Student: The target is a bacterial YkgJ family cysteine cluster protein: MEPWYREGLRFECLRCGNCCSGRPGHVWVTDGEIKTIADYLEIPEPEFRERYVIRVGEGGMSLAERFNHDCIFFNRTHGCVIYPVRPRQCRTWPFWRAVLLAPEIWDEMARSCPGIGRGRTYRLEEIEALADSA

The starting nanobody, numbered sequentially along its chain, is: QVQLQESGGGLVQPGGSLRLSCAASGSTVRIAIVGWYRQAPGKQREPVAISQKGVPIEYAEPVKGRFTISRDNAQNKVYLQMNSLKPEDTAVYYCWLIALRTLEESWGQGTQVTVSS

Co-folded model of the target and the binder:
């Protein structure tokens, strides 16, 4: 009954931007995260919501995307310009329950995220905490 | 629009030092990210030192311990202190920033640094 990743998994964010660019997707944000990011950028919260947040479906809120589907906060020269305050979805990657379902899924994600399989080893209890918070 | 002007480049012998300066003008915008990039002949432009609000300063491996980025917020200037210079540090050095509120990216015109005996 132990997870296939019981010995831990290696990860290091290389800030490559692949998760922030190139494909349609949503970076879900809460009201609290919106406030945190707006404060970091020193933008009044109503202005931040108007410029950088979109509503999706029945009440979801996502960070906006550029026309090319890049996250609005992705800069091609540097990477994520809000990295220290990035939403939980971005902060917990790649330790999402869907990615952890099987080693084959984990290995597939390594094709687009070069940080998978690099860096320090996250222990089982660390992985579970990130997956629960994601 | 923030305007950036680099200065302090020049010819220096190996082992020498230079201090690059970058003056930001145009408006009194706060800086979210500021850094120095360099481009050697025939090479791609690469980051040298990056300072981002809320992030420890990042240095490229070849310059760690030799280069130091710093700011003078009162004068709206950014510096790159370059010590123990080597011929491989020869490049055009560019100041670069992203403004805090607008997220506008700005580049300087570059200043040449040549390390040669």
């Amino acid at each position: 009954m132990e997870p296939w990743y019981r010995e831990g998994l290696r990860f290091e964010c290389l800030r490559c931007g692949n998760c922030c660019s190139g494909r349609p997707g949503h970076v879900w944000v809460t009201d609290g995260e919106i406030k945190t990011i707006a404060d970091y950028l020193e933008i009044p919260e109503p202005e931040f919501r108007e410029r950088y947040v979109i509503r999706v479906g029945e009440g979801g809120m996502s960070l906006a995307e550029r026309f090319n589907h890049d996250c609005i906060f992705f800069n091609r020269t540097h990477g994520c310009v809000i990295y220290p305050v990035r939403p939980r979805q971005c902060r917990t990657w790649p330790f999402w329950r869907a990615v952890l379902l099987a080693p084959e899924i984990w290995d597939e994600m390594a094709r687009s995220c070069p940080g998978i399989g690099r860096g320090r080893t996250y222990r089982l209890e660390e992985i579970e905490a990130l997956a629960d918070s994601a | 629009q923030v305007q950036l002007q680099e200065s302090g480049g020049g010819l220096v012998q190996p082992g020498g030092s230079l201090r690059l300066s970058c003056a930001a003008s145009g408006s009194t915008v706060r800086i979210a990210i500021v850094g120095w990039y360099r481009q050697a002949p025939g090479k791609q432009r690469e980051p040298v030192a990056i300072s981002q609000k809320g992030v420890p300063i990042e240095y490229a491996e070849p310059v760690k311990g030799r280069f130091t980025i710093s700011r003078d917020n009162a004068q709206n200037k950014v510096y790159l202190q370059m010590n123990s210079l080597k011929p491989e540090d020869t490049a055009v050095y560019y100041c670069w920033l992203i403004a805090l509120r607008t997220l506008e990216e700005s580049w300087g015109q570059g200043t040449q640094v040549t390390v040669s005996s």

Tutor: All structures and binding outcomes here are computed predictions, and none has been measured.

Student: What does L103A do? The binder's Leu103, in CDR3, rests against target Tyr52, Phe73 and Val81.

Tutor: Computed binding goes down. Ala103 makes a backbone hydrogen bond to target Asn75 but loses those hydrophobic contacts, probably because a methyl group cannot reach them.

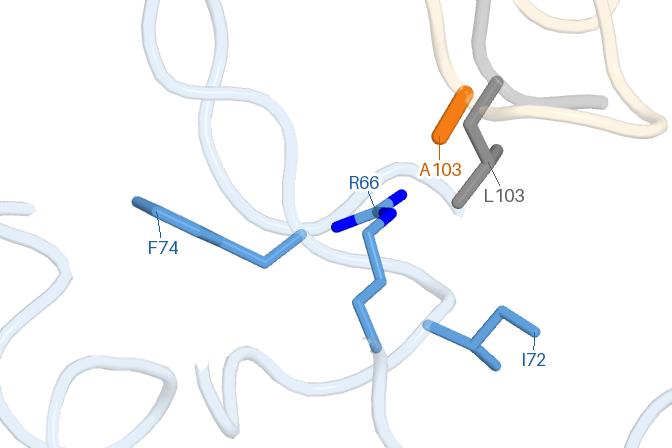
L103A near target Arg66, Ile72 and Phe74, with the old side chain gray, the new one orange and target residues blue. Dashes in these pictures mark polar contacts in a single prediction; a bond that most other predictions lack is treated as absent in the text.

Student: And T102M? Neighboring Thr102 only grazes target Tyr52.

Tutor: Predicted binding is unchanged. Methionine just brushes target Arg51 and Tyr52, so its extra length seems to bury little. We keep threonine.

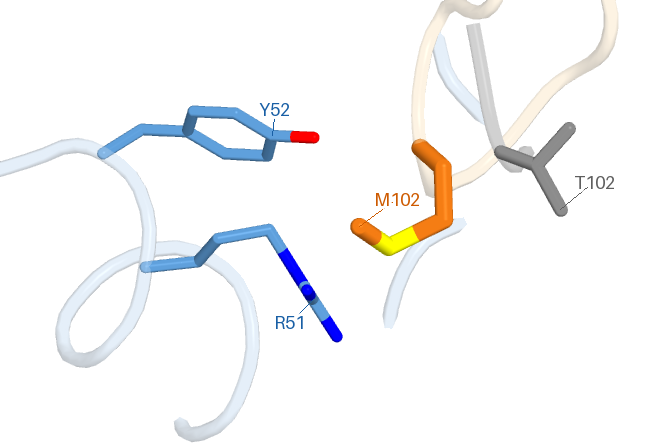
T102M beside target Arg51 and Tyr52.

Student: Leu100, also in CDR3, lies against target Leu41 and Glu42. What happens with L100G?

Tutor: It is predicted to be tolerated, with no gain to carry forward. Glycine has only faint contact with target Leu41 and Ile43, which suggests that the leucine side chain contributes little.

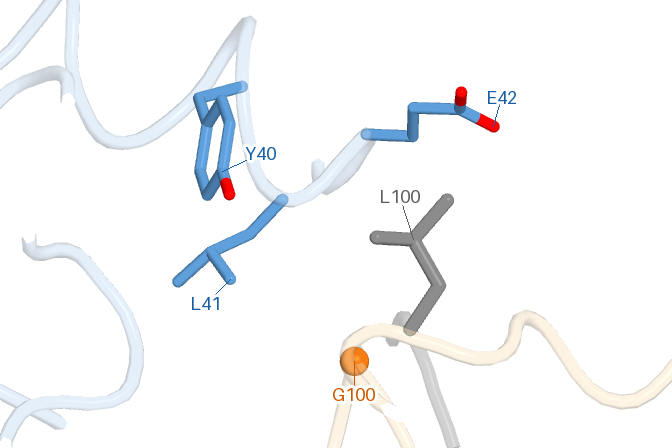
L100G with target Tyr40, Leu41 and Glu42.

Student: What about L103S, putting serine where leucine meets target Tyr52, Phe73 and Val81?

Tutor: That scores far below the current lead. Ser103 hydrogen-bonds to the backbone of target Ile72 and, through its own backbone, to Asn75. These bonds apparently cannot replace the hydrophobic packing, and binder Glu105 and Trp107 lose contacts too.

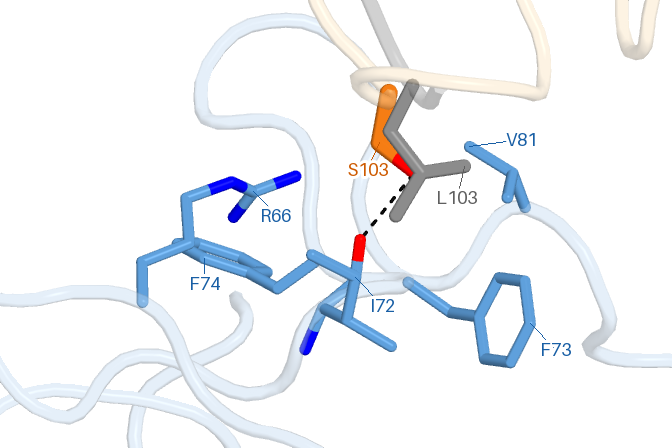
L103S with target Arg66, Ile72, Phe73, Phe74 and Val81.

Student: And L103Y, offering the same patch an aromatic ring?

Tutor: Predicted binding is much weaker. Tyrosine keeps leucine's partners and adds target Leu41, so the contacts alone don't explain the drop. The ring may be too bulky, or its hydroxyl costly to bury.

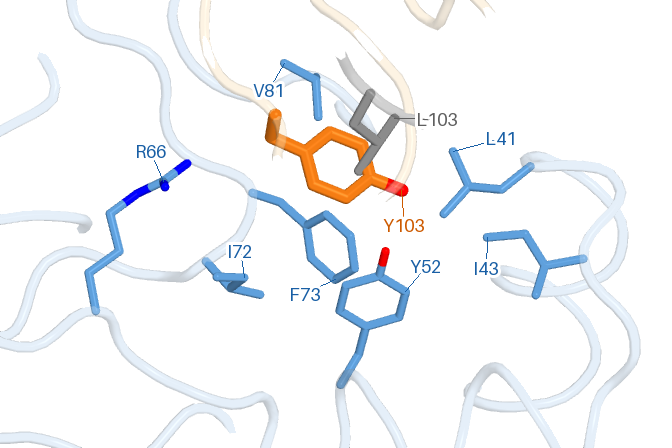
L103Y among target Leu41, Ile43, Tyr52, Arg66, Ile72, Phe73 and Val81.

Student: In CDR3, Arg101 forms a salt bridge with target Glu47. How does R101K fare?

Tutor: It scores level with the current lead, so arginine stays. Lys101 leans on target Ile43 and makes a backbone hydrogen bond to Tyr52. The salt bridge is gone, suggesting it is dispensable or that these contacts compensate.

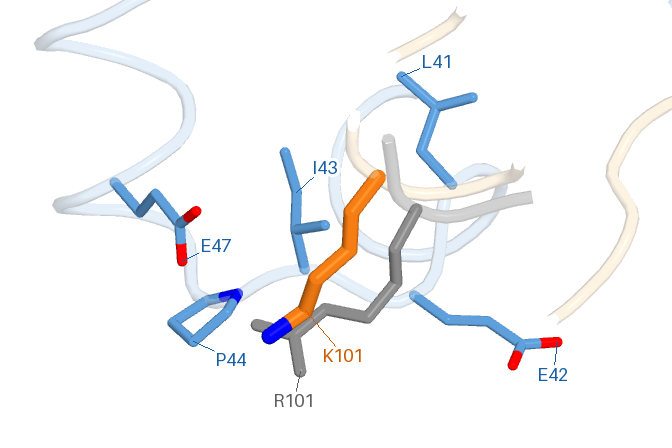
R101K near target Leu41, Glu42, Ile43, Pro44 and Glu47.

Student: Gln52 in the binder's CDR2 hydrogen-bonds to target Arg15, His78 and the Val81 backbone. What does Q52W do?

Tutor: The predicted effect is negative. Tryptophan lies against target His78, Tyr83 and Pro84 but makes none of those bonds, and the binder's CDR3 loses contacts with target Asn75. This spot probably suits a compact amide that both donates and accepts hydrogen bonds.

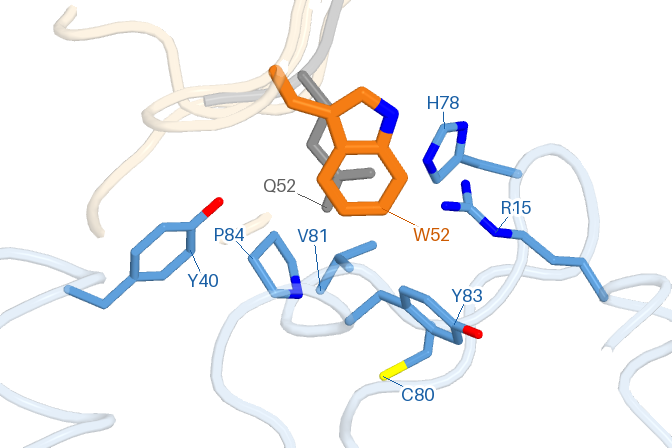
Q52W amid target Arg15, Tyr40, His78, Cys80, Val81, Tyr83 and Pro84.

Student: What of R30K? Arg30, in CDR1, has a salt bridge to target Glu42.

Tutor: Computed binding holds steady. Lysine forms the same bridge, so either positive side chain seems to serve. Arg30 stays.

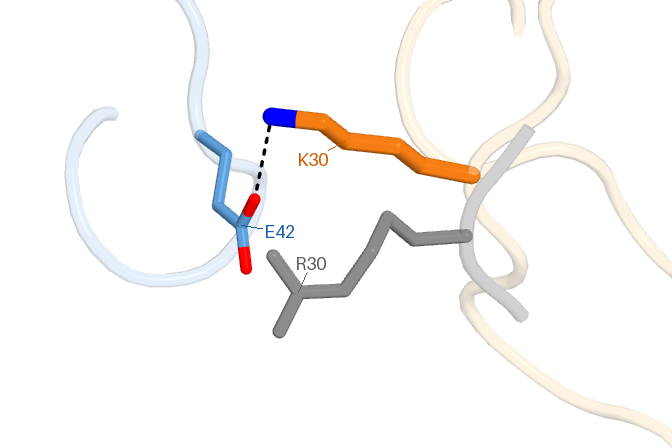
R30K with target Glu42.

Student: How does L103V handle leucine's patch of target Tyr52, Phe73 and Val81?

Tutor: This replacement is predicted to be tolerated, though it isn't adopted. Valine keeps all those partners. Taken with alanine, serine and tyrosine, it suggests that the patch prefers a medium-sized, branched aliphatic side chain.

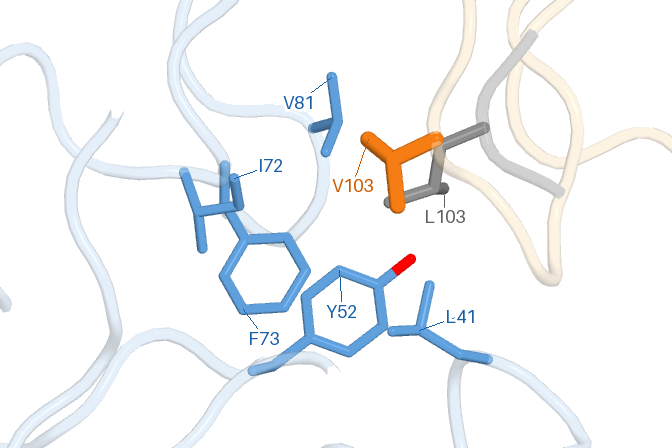
L103V with target Leu41, Tyr52, Ile72, Phe73 and Val81.

Student: And L100V, shortening the leucine that touches target Leu41 and Glu42?

Tutor: The predicted effect is neutral, and leucine remains. Val100 still meets target Leu41 and adds a backbone hydrogen bond to Tyr52. As with glycine, side-chain size seems to matter little here.

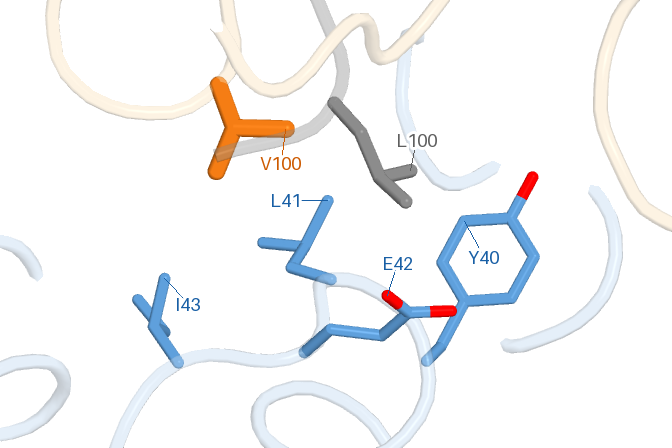
L100V near target Tyr40, Leu41, Glu42 and Ile43.

Student: Val55, in CDR2, sits against target Pro84. What does V55M do?

Tutor: Computed binding goes up, and this variant becomes the current lead. Met55 keeps Pro84 and also reaches target Tyr83, so the longer, flexible side chain probably buries more nonpolar surface. Binder Arg101 also gains a backbone hydrogen bond with target Leu41 and contact with Pro44, which may contribute.

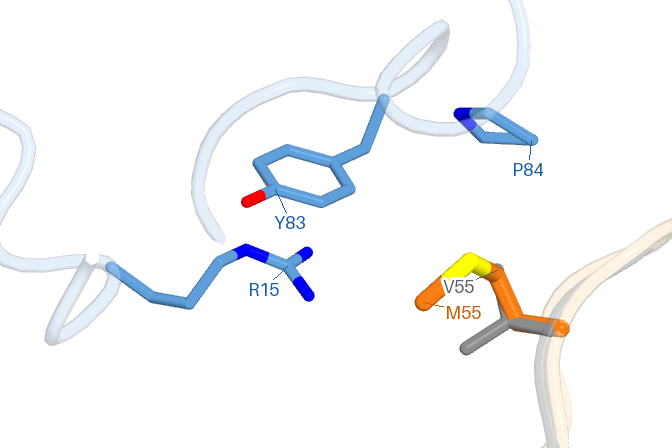
V55M beside target Arg15, Tyr83 and Pro84.

Student: With Met55 in place, what about I57L? Ile57, in CDR2, has no lasting contact with the target.

Tutor: Predicted binding stays about the same. Leucine makes no lasting contact either, as might be expected of a similar side chain off the interface. We keep isoleucine.

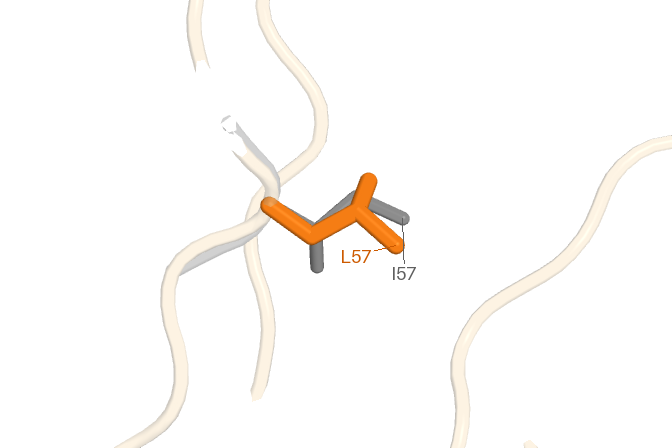
I57L, with no target residue close enough to draw.

Student: Glu105, in CDR3, hydrogen-bonds to target Asn75 and Thr77. How does E105D compare?

Tutor: It is predicted to be damaging. Aspartate keeps both partners, but binder Gln52, Leu100 and Arg101 lose contacts while others form. Perhaps the shorter side chain preserves its bonds only by pulling the binder into a poorer fit.

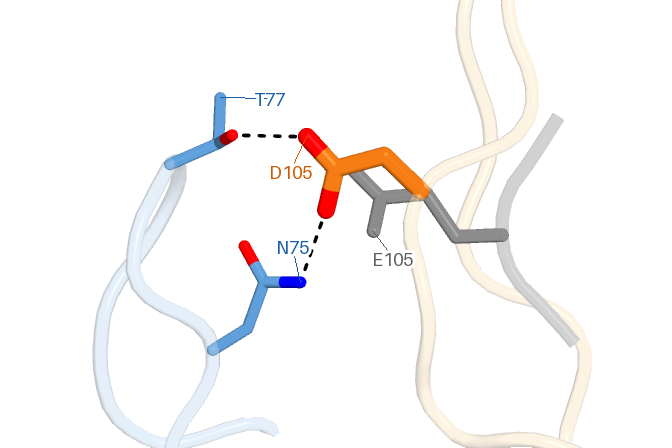
E105D with target Asn75 and Thr77.

Student: In the current lead, Thr102 lightly touches target Arg51 and Tyr52. What happens with T102E?

Tutor: The variant scores below the current lead. Glutamate only skims Arg51, forming no salt bridge. Meanwhile, binder Arg101 loses its contacts with target Leu41 and Pro44 and sits near the like-charged Arg51. Since methionine is tolerated here, charge is a likelier cause than length.

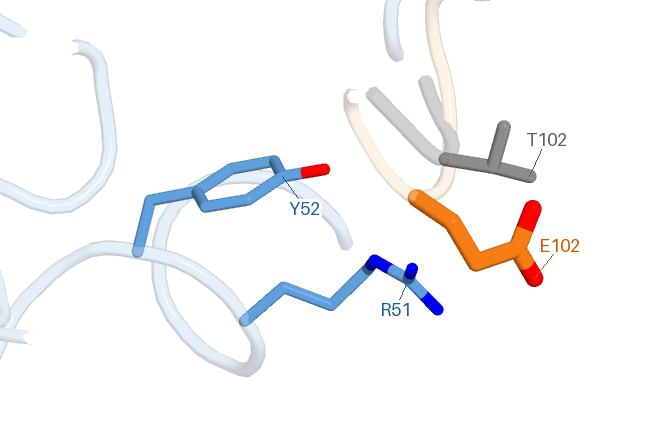
T102E near target Arg51 and Tyr52.

Student: And T28D? Thr28, in CDR1, makes no steady contact with the target.

Tutor: Predicted binding is stronger, making this the current lead. Asp28 has no steady contact either, so nothing direct explains the gain. Elsewhere, binder Ile31 now meets target Glu42, Gln52 hydrogen-bonds to Tyr40, and Ile98 touches Val81, while some other contacts disappear. A shift in CDR1's shape is one possibility.

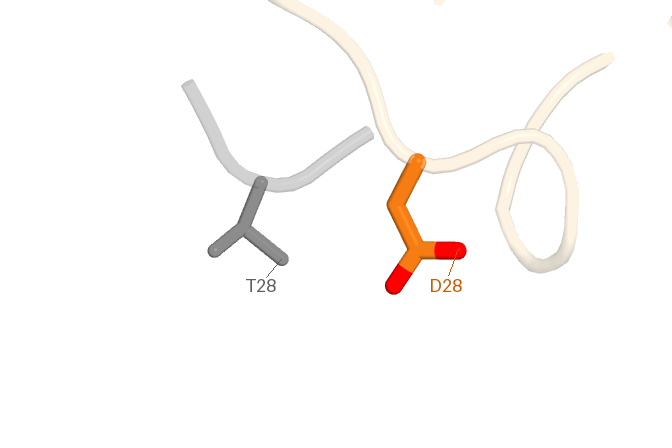
T28D, with no target residue near enough to draw.

Student: Which design comes out best overall?

Tutor: The one carrying V55M and T28D. It scores far above the starting nanobody, with a confidently predicted interface: QVQLQESGGGLVQPGGSLRLSCAASGSDVRIAIVGWYRQAPGKQREPVAISQKGMPIEYAEPVKGRFTISRDNAQNKVYLQMNSLKPEDTAVYYCWLIALRTLEESWGQGTQVTVSS

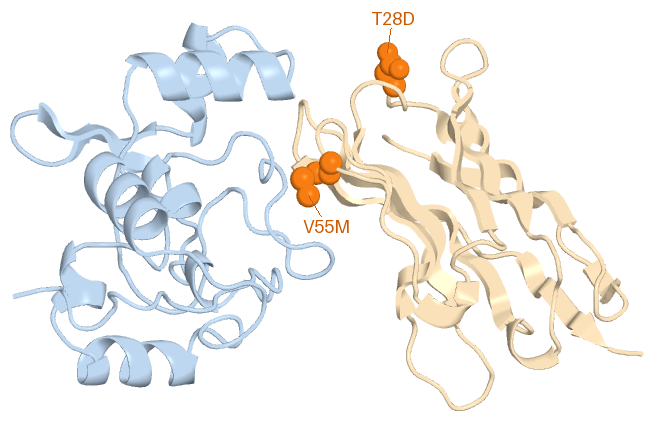
The final complex, with the target pale blue, the binder pale orange and the side chains that differ from the start as orange spheres.

Student: So what does this target want from a binder?

Tutor: The predictions favor a medium-sized aliphatic residue, leucine or valine, at binder position 103, against target Tyr52 and Phe73. They favor methionine at 55 to cover target Tyr83 and Pro84, and glutamine at 52 to hydrogen-bond with target Tyr40, His78 and the Val81 backbone. Glutamate's reach suits 105, facing target Asn75 and Thr77. Either arginine or lysine at 30 pairs with target Glu42, and aspartate at 28 seems to help indirectly.

Other modelled contacts are untested by replacement: binder Lys53 with target Tyr40 and Glu42, Glu58 with target Arg15, and binder Ile33, Tyr37, Trp96, Ile98 and Trp107 around the target loop from Asn75 to Val81. Binder positions 57, 100 and 101 accept the replacements tried.

The predictions argue against alanine, serine or tyrosine at 103, tryptophan at 52, aspartate at 105 and glutamate at 102. On this surface, a side chain's fit seems to matter more than how many neighbors it touches.